# Side-chain changes in a nanobody designed against a fungal thioesterase domain

The target was a thioesterase domain-containing protein from sordariomyceta.

Target sequence: MYQHLNNSIYNFLYDSVVNTYLIEHCSLSPAGSEQHGVVVHSHSDYFASISFPAVAELALRVNKLGKSSVTYEIALFEKGVDQVRAVAEFVHVFVERSTGRPTASGMTDEMRRGLEQIQVVKARENKL

Starting nanobody, numbered sequentially along the chain: DVQLVESGGGLVQPGGSLRLSCAASGRSISDLNMGWFRQAPGKEREFVVAINILGSTYDAVSLEGRFTISRDNAKNTVYLQINSLRPEDTAVYYCASATITIRTSSGRSTIETYWGQGTLVTVSS

Co-folded model of the target and the binder:
Amino acid sequence: MYQHLNNSIYNFLYDSVVNTYLIEHCSLSPAGSEQHGVVVHSHSDYFASISFPAVAELALRVNKLGKSSVTYEIALFEKGVDQVRAVAEFVHVFVERSTGRPTASGMTDEMRRGLEQIQVVKARENKL
Amino acid sequence: DVQLVESGGGLVQPGGSLRLSCAASGRSISDLNMGWFRQAPGKEREFVVAINILGSTYDAVSLEGRFTISRDNAKNTVYLQINSLRPEDTAVYYCASATITIRTSSGRSTIETYWGQGTLVTVSS
């Protein structure tokens, strides 16, 4: 469901955590990597506002890992409060920086291995 | 860890423009997620604009594109350009940076925000 109001602060927080994970655990170089993620789908449901200057906490996991795509799930919390504030789903497609198109060979082995560390393990997997 | 000092606030007339500066020290802004927030009297602090370490920008839709963030890595400074100023833009404007600690196991990653002292913008005829 498309929400009429765009809550850019939540998108900033989600993207910040995802980008940091990709840099630290997937060897993404902000200026140098040939492949980078482009958001092709996102939605966020929020349940309560986060107040500032509170500290935000995020749980990040990968729900689905395809050849050139990844589906993240992100849960947003305010530190010290158990109630989840928002839940988001993001889909990245990894594209070549030089062409803007998905690579024929898919994401790099380094990218895949880093994302697998936080992938949900299921008893029965469906592949794309 | 990082210190942020805002400047450039003051009294301006409606319809005017103003540029705020946020000088950072302790860390390079090229490695930081940076943003601007504001707080009007009696209200909660609200998001204005941000720029992430990849250079992507985010702005509050309710502000109708009148607020633009930019950075100068050589001066380690982030700017807020405010155009078409309105009386409801009167607020203390805060520069912020986000430090993210990733947890790969069962923990939660944290986003800690470092704040400047704020600079007051008053829009009045």

All structures and effects described here came from computational prediction and may not match real binding.

Mutant 1. L54R + D59G was predicted to be deleterious relative to the starting design. In the binder's CDR2, Leu54 had packed against target Asn19 and Pro30. Arginine kept those contacts and reached target Leu28, but it also put a positive charge near target Arg97. Gly59 lost the backbone hydrogen bond that Asp59 had made to target Ser8. Charge repulsion and a looser backbone could both have contributed, and the starting design remained the running best.

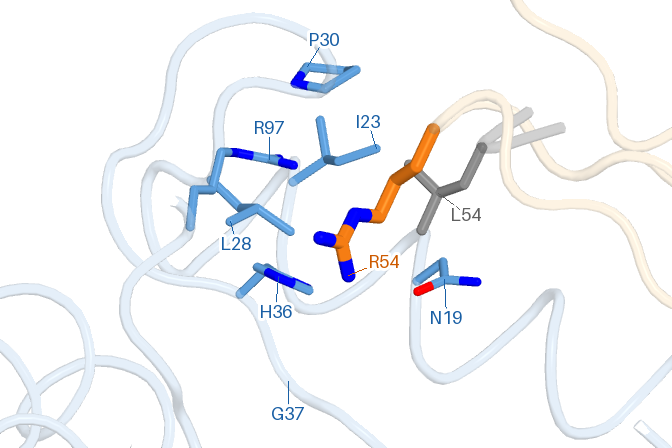
L54R near target Asn19, Leu28, Pro30 and Arg97, with the old side chain in gray, the new one in orange and target residues in blue. Only one of the repeated predictions is pictured each time, with dashes for its possible hydrogen bonds; the text goes by what most predictions agree on, which may be fewer bonds.

Mutant 2. N52F was computed to be unfavorable. Asn52, in CDR2, had only grazed the target, whereas phenylalanine packed against target Phe12, Asp15, Ser16 and Asn19. Its neighbors paid a price: binder Asn33 and Asp59 lost their hydrogen bonds to target Ser16 and Ser8, and binder Tyr58 came away from target Phe12. The ring probably crowded a mostly polar site, so the extra packing did not help.

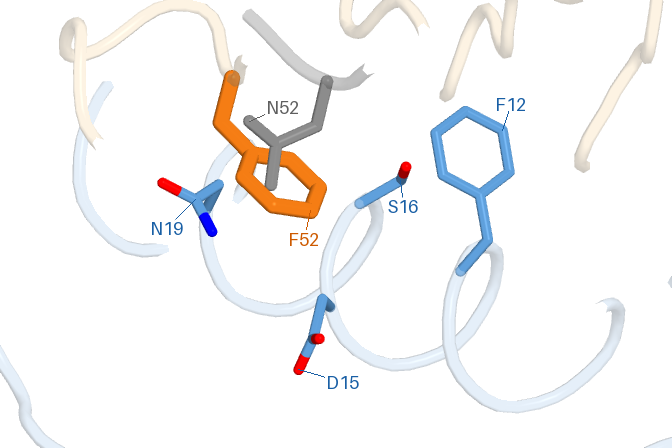
N52F beside target Phe12, Asp15, Ser16 and Asn19.

Mutant 3. With R108K, predicted binding was reduced. Arg108, in CDR3, had formed a salt bridge with target Glu57 and packed against that residue and Phe77. The lysine could not be placed reliably, so its contacts offered no explanation. Since the charge was conserved, the result suggested that arginine's length or its flat guanidinium group mattered.

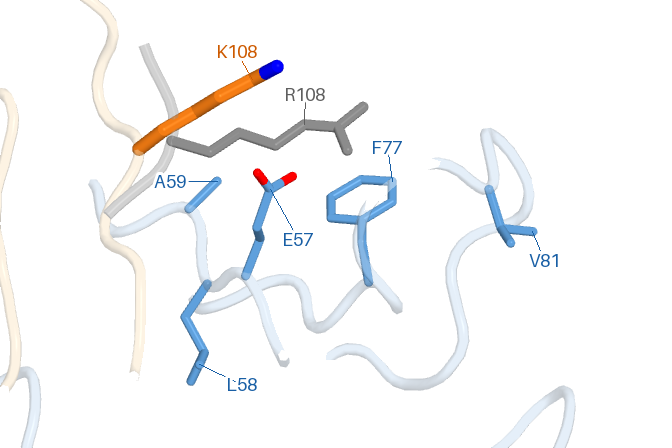
R108K with target Glu57, Leu58, Ala59 and Phe77.

Mutant 4. L54F + R108K was predicted to weaken binding. Binder Phe54 kept the leucine's contacts with target Asn19 and Pro30 and added Leu28. Binder Lys108 only brushed target Glu57, Leu58 and Ala59, with no salt bridge. R108K had already been unfavorable alone and could account for the loss, leaving the value of Phe54 unresolved.

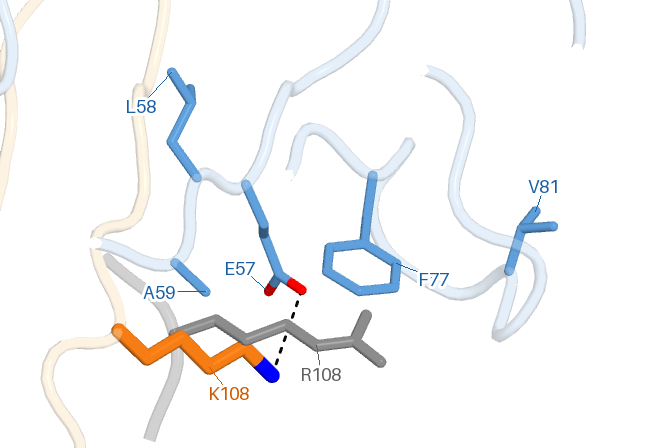
R108K alongside target Glu57, Leu58, Ala59 and Phe77.

Mutant 5. A50V + I111T was predicted to be deleterious. Ala50, in CDR2, had rested against target Phe12. Ile111, in CDR3, had packed among target Leu13, Val17, Ala56 and Leu58 while making a backbone hydrogen bond to Ala56. The positions of both new residues were too uncertain to interpret. Valine may have been too bulky against the ring, or threonine too small and polar for the hydrophobic pocket, but the pair did not distinguish these ideas.

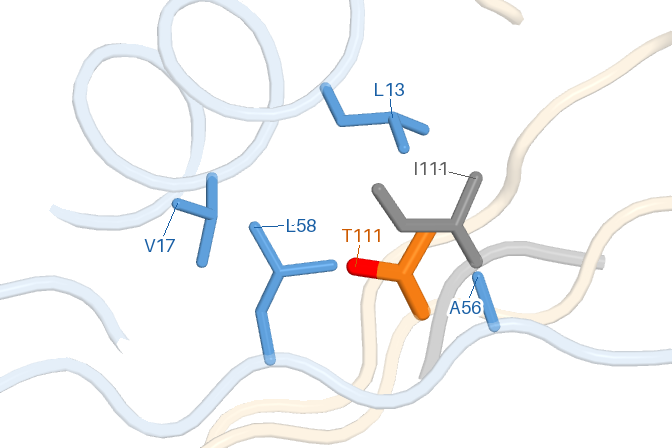
I111T among target Leu13, Val17, Ala56 and Leu58.

Mutant 6. A98M + S106G, both in CDR3, was predicted to strengthen binding. Ala98 had made no consistent contact, while the longer methionine reached target Phe12. A flexible, nonpolar side chain suits an aromatic surface, which made this a plausible source of the gain. Binder position 106 had no lasting contact as either serine or glycine, although glycine might have helped the loop turn. Both changes were carried forward in the new running best.

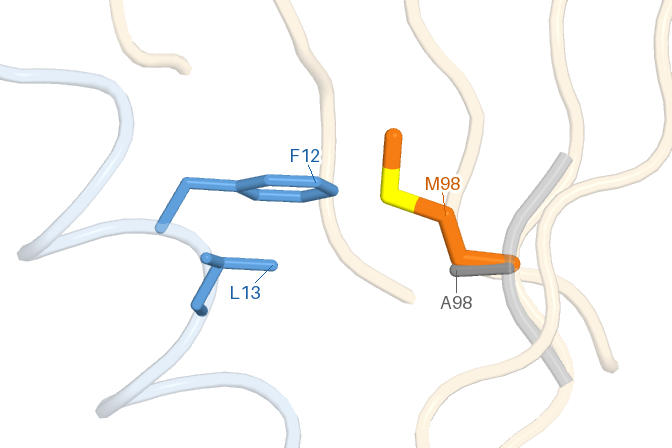
A98M next to target Phe12 and Leu13.

Mutant 7. N33P + L54F was computed to be favorable. In CDR1, proline gave up Asn33's hydrogen bond to target Ser16 but packed against both Ser16 and Phe12. Binder Phe54 again extended the leucine's contacts to target Leu28. Nearby, binder Asn52 gained a hydrogen bond to target Asp15, and binder Ile53 settled against target Pro30. A stiffer CDR1 and a broader nonpolar surface on CDR2 may have improved the fit together. The pair joined the running best, with neither change tested alone.

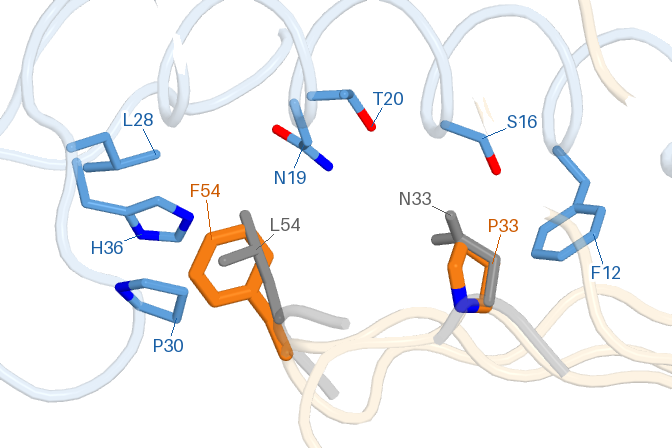
L54F and N33P with target Phe12, Ser16, Asn19, Leu28 and Pro30.

Mutant 8. Y58D + I102K was predicted to be strongly deleterious. Tyr58, in CDR2, had packed against target Asn11, Phe12 and Asp15 and hydrogen-bonded to Asp15. Aspartate made only glancing contact with target Ser8 and Asn11. In CDR3, Ile102 had lain against target Thr20 and Tyr21, but lysine found no stable partner, and binder Thr104 also lost its packing. Putting charges at two separate packing sites probably explained the size of the loss.

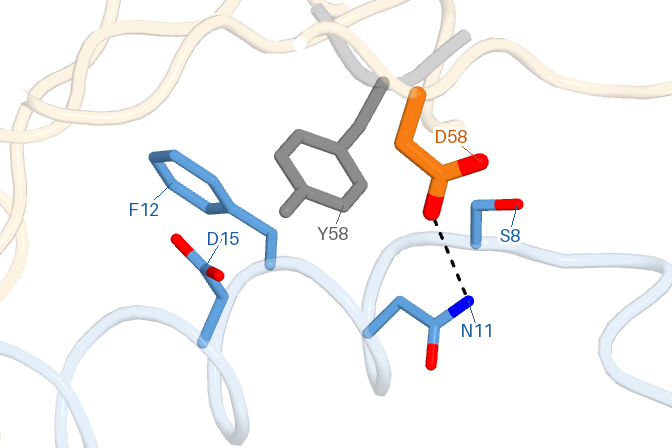
Y58D near target Ser8, Asn11, Phe12 and Asp15.

Mutant 9. I102L was predicted to be beneficial and became part of the running best. Leucine kept the contacts with target Thr20 and Tyr21 and also reached Glu24, one helical turn along. Binder Ile111 gained packing against target Ala56, while binder Thr104 and Glu112 lost contact with target His25 and Val55, respectively. Leucine and isoleucine are isomers, so the gain probably came from shape, with the more distant branch point fitting this stretch of helix better.

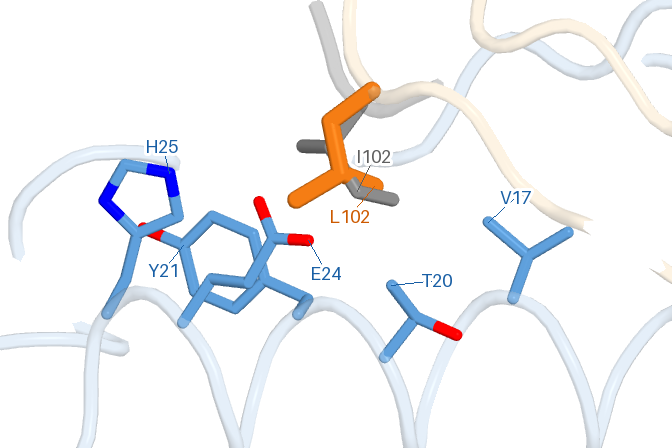
I102L against target Thr20, Tyr21 and Glu24.

Mutant 10. I100V + I111L left predicted binding essentially unchanged. In CDR3, Val100 touched the same target residues as the isoleucine had: Ser16, Val17 and Thr20. Binder Leu111 no longer packed against target Leu58, but it kept Leu13, Val17 and Ala56, along with the backbone hydrogen bond. These conservative changes appeared to preserve the hydrophobic core of the interface, and neither was adopted.

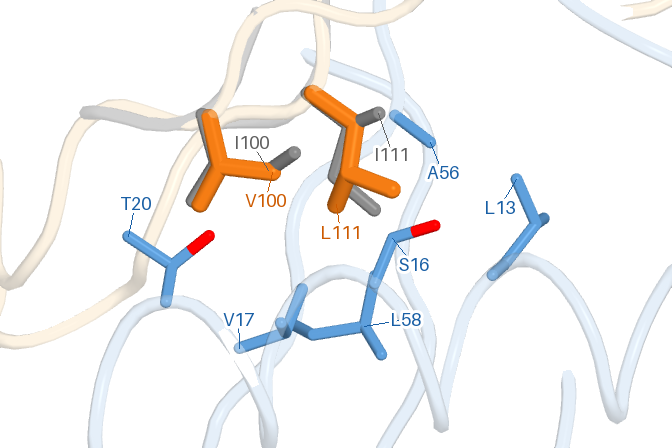
I111L and I100V among target Leu13, Ser16, Val17, Thr20, Ala56 and Leu58.

Mutant 11. D59T + G107A was predicted to be neutral. Binder Thr59 retained the hydrogen bond to target Ser8, which used the backbone and so did not need aspartate's side chain. In CDR3, Gly107 had scarcely met the target, whereas Ala107 formed a backbone hydrogen bond with target Leu60. Meanwhile, binder Arg108 left target Glu57 and Phe77 for Ala59, breaking its salt bridge. The loop seemed to have traded one attachment for another, and the running best stayed as it was.

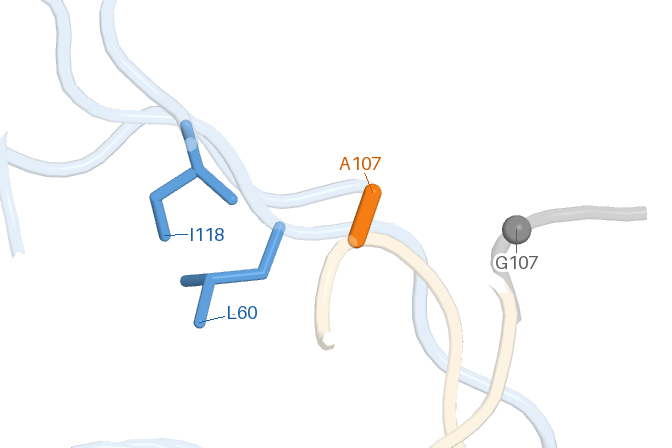
G107A with target Leu60 and Ile118, with the old binder superimposed on the new pose.

Mutant 12. Predicted binding was reduced by Y58V + L102P. Binder Val58 touched target Ser8 and Phe12 but lost the tyrosine's contacts with Asn11, Asp15 and Val39, including the hydrogen bond. Binder Pro102 kept only target Glu24, giving up Thr20 and Tyr21. Both replacements were nonpolar, which suggested that hydrophobicity could not make up for lost reach at one or both sites.

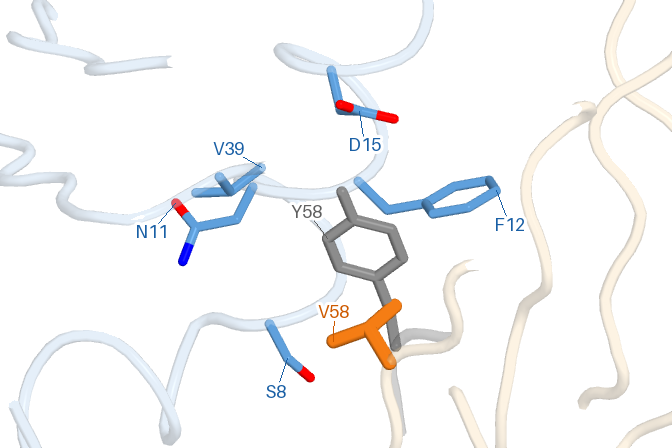
Y58V beside target Ser8, Asn11, Phe12, Asp15 and Val39.

Mutant 13. I100Y was computed to be unfavorable. Tyrosine still packed against target Ser16, Val17 and Thr20, and it added a hydrogen bond to the backbone of target Leu13. The contacts therefore did not explain the loss. One possibility was that the ring fitted poorly in a space suited to a compact side chain.

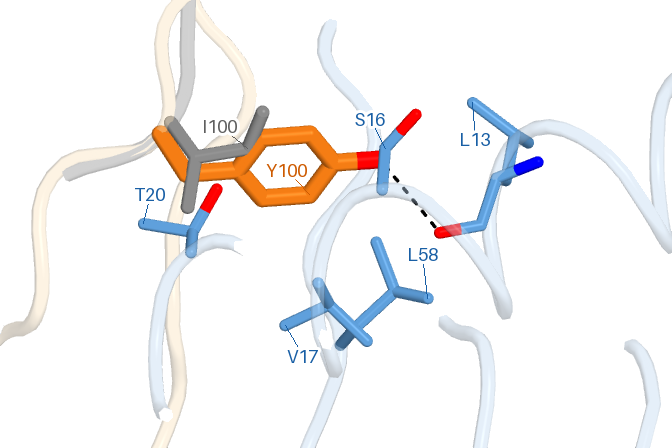
I100Y with target Leu13, Ser16, Val17 and Thr20.

Mutant 14. For S109A + T110L, both in CDR3, the predicted effect was neutral. Ala109 kept the serine's backbone hydrogen bond to target Leu58 and added packing against target Val17. Leu110 packed against target Val55 and Glu57, which the threonine had touched only lightly. However, binder Arg108 lost its packing against target Glu57 and Phe77. The gains and losses may have canceled, and the pair was not kept.

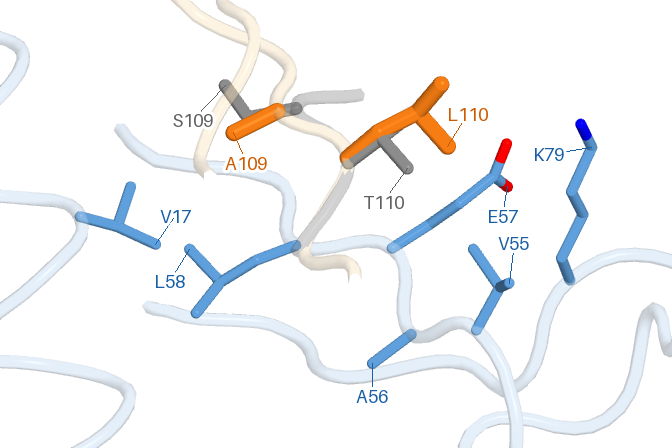
S109A and T110L near target Val17, Val55, Glu57 and Leu58.

Mutant 15. R108E was predicted to weaken binding. Glutamate lost the salt bridge to target Glu57 and the packing against Phe77, making only slight contact with Leu58 and Ala59. A short acidic side chain was probably a poor neighbor for Glu57. New hydrogen bonds from binder Gly107 and Ser109 to the target's backbone were not enough to compensate.

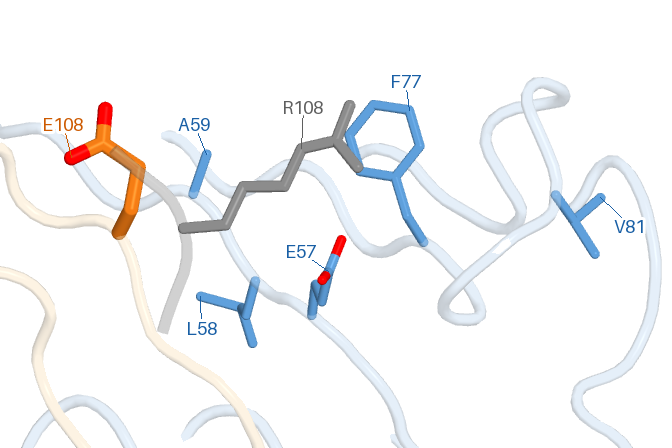
R108E near target Glu57, Leu58, Ala59 and Phe77.

Mutant 16. I100L was predicted to be deleterious. Leucine contacted target Ser16, Val17 and Thr20 just as isoleucine had, but binder Ile111 lost its packing against Val17. Valine had been tolerated here as part of a pair, while tyrosine and leucine were each unfavorable alone. That pattern suggested a preference for branching at the beta carbon, unlike binder position 102, where the same swap had helped.

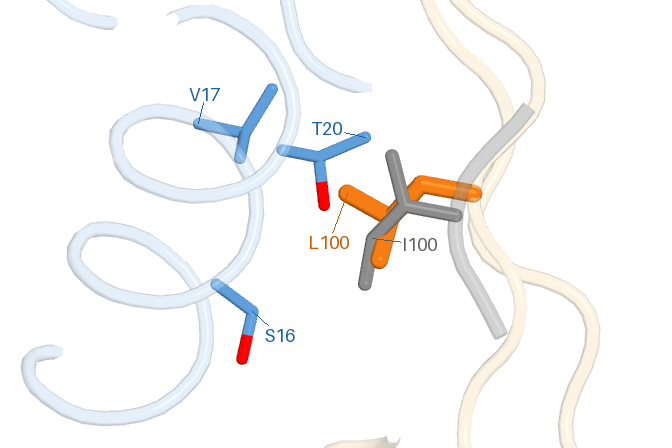
I100L against target Ser16, Val17 and Thr20.

Mutant 17. With R108Y + S109A, predicted binding was about the same, and the running best was retained. Binder Tyr108 replaced the salt bridge with a hydrogen bond to target Glu57 and packed against Glu57, Leu58 and Ala59, though not Phe77. Binder Ala109 again kept its backbone bond and touched target Val17. In this combination, a positive charge at position 108 was dispensable. Arginine and tyrosine both offer a flat surface and a hydrogen-bond donor, which may explain why they fared better than lysine or glutamate.

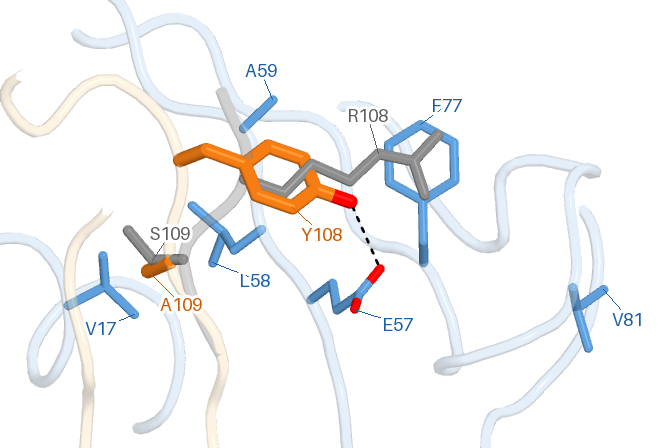
R108Y and S109A with target Val17, Glu57, Leu58, Ala59 and Phe77.

The best design overall was mutant 9, carrying N33P + L54F + A98M + I102L + S106G. Its predicted binding was much improved over the start, and its interface was modeled with confidence.

Final sequence: DVQLVESGGGLVQPGGSLRLSCAASGRSISDLPMGWFRQAPGKEREFVVAINIFGSTYDAVSLEGRFTISRDNAKNTVYLQINSLRPEDTAVYYCASMTITLRTSGGRSTIETYWGQGTLVTVSS

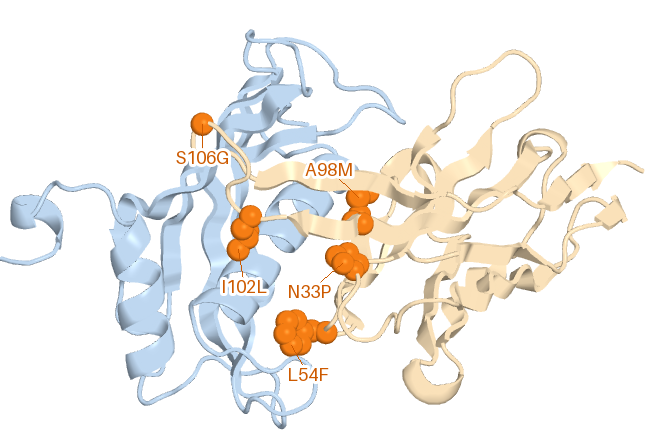
The whole final complex, with the target in pale blue, the binder in pale orange and side chains that differ from the start as orange spheres.

Overall, the predictions favored close, mostly nonpolar packing along the target's helical surface from Ser8 to Glu24. Target Phe12 was central, surrounded by binder Pro33, Ala50, Tyr58 and Met98. Further along, the preferred side chains were beta-branched at binder position 100 and leucine at 102. Binder Phe54 covered target Leu28 and Pro30, while framework Phe37 and Trp115 met target Phe52. For target Asp15, the favored partners were the hydrogen-bonding side chains of binder Asn52 and Tyr58.

Along the target's strand from Ala56 to Leu58, the predictions favored backbone hydrogen bonds from binder positions 109 and 111, with isoleucine or possibly leucine at 111 filling the hydrophobic pocket. Binder position 108 suited arginine, or tyrosine when paired with Ala109, beside target Glu57.

The predictions argued against phenylalanine at binder position 52, leucine or tyrosine at 100, and lysine or glutamate at 108. On the less direct evidence of paired changes, they also disfavored arginine at 54, smaller or charged replacements at 58 and 102, and the combination of Val50 with Thr111.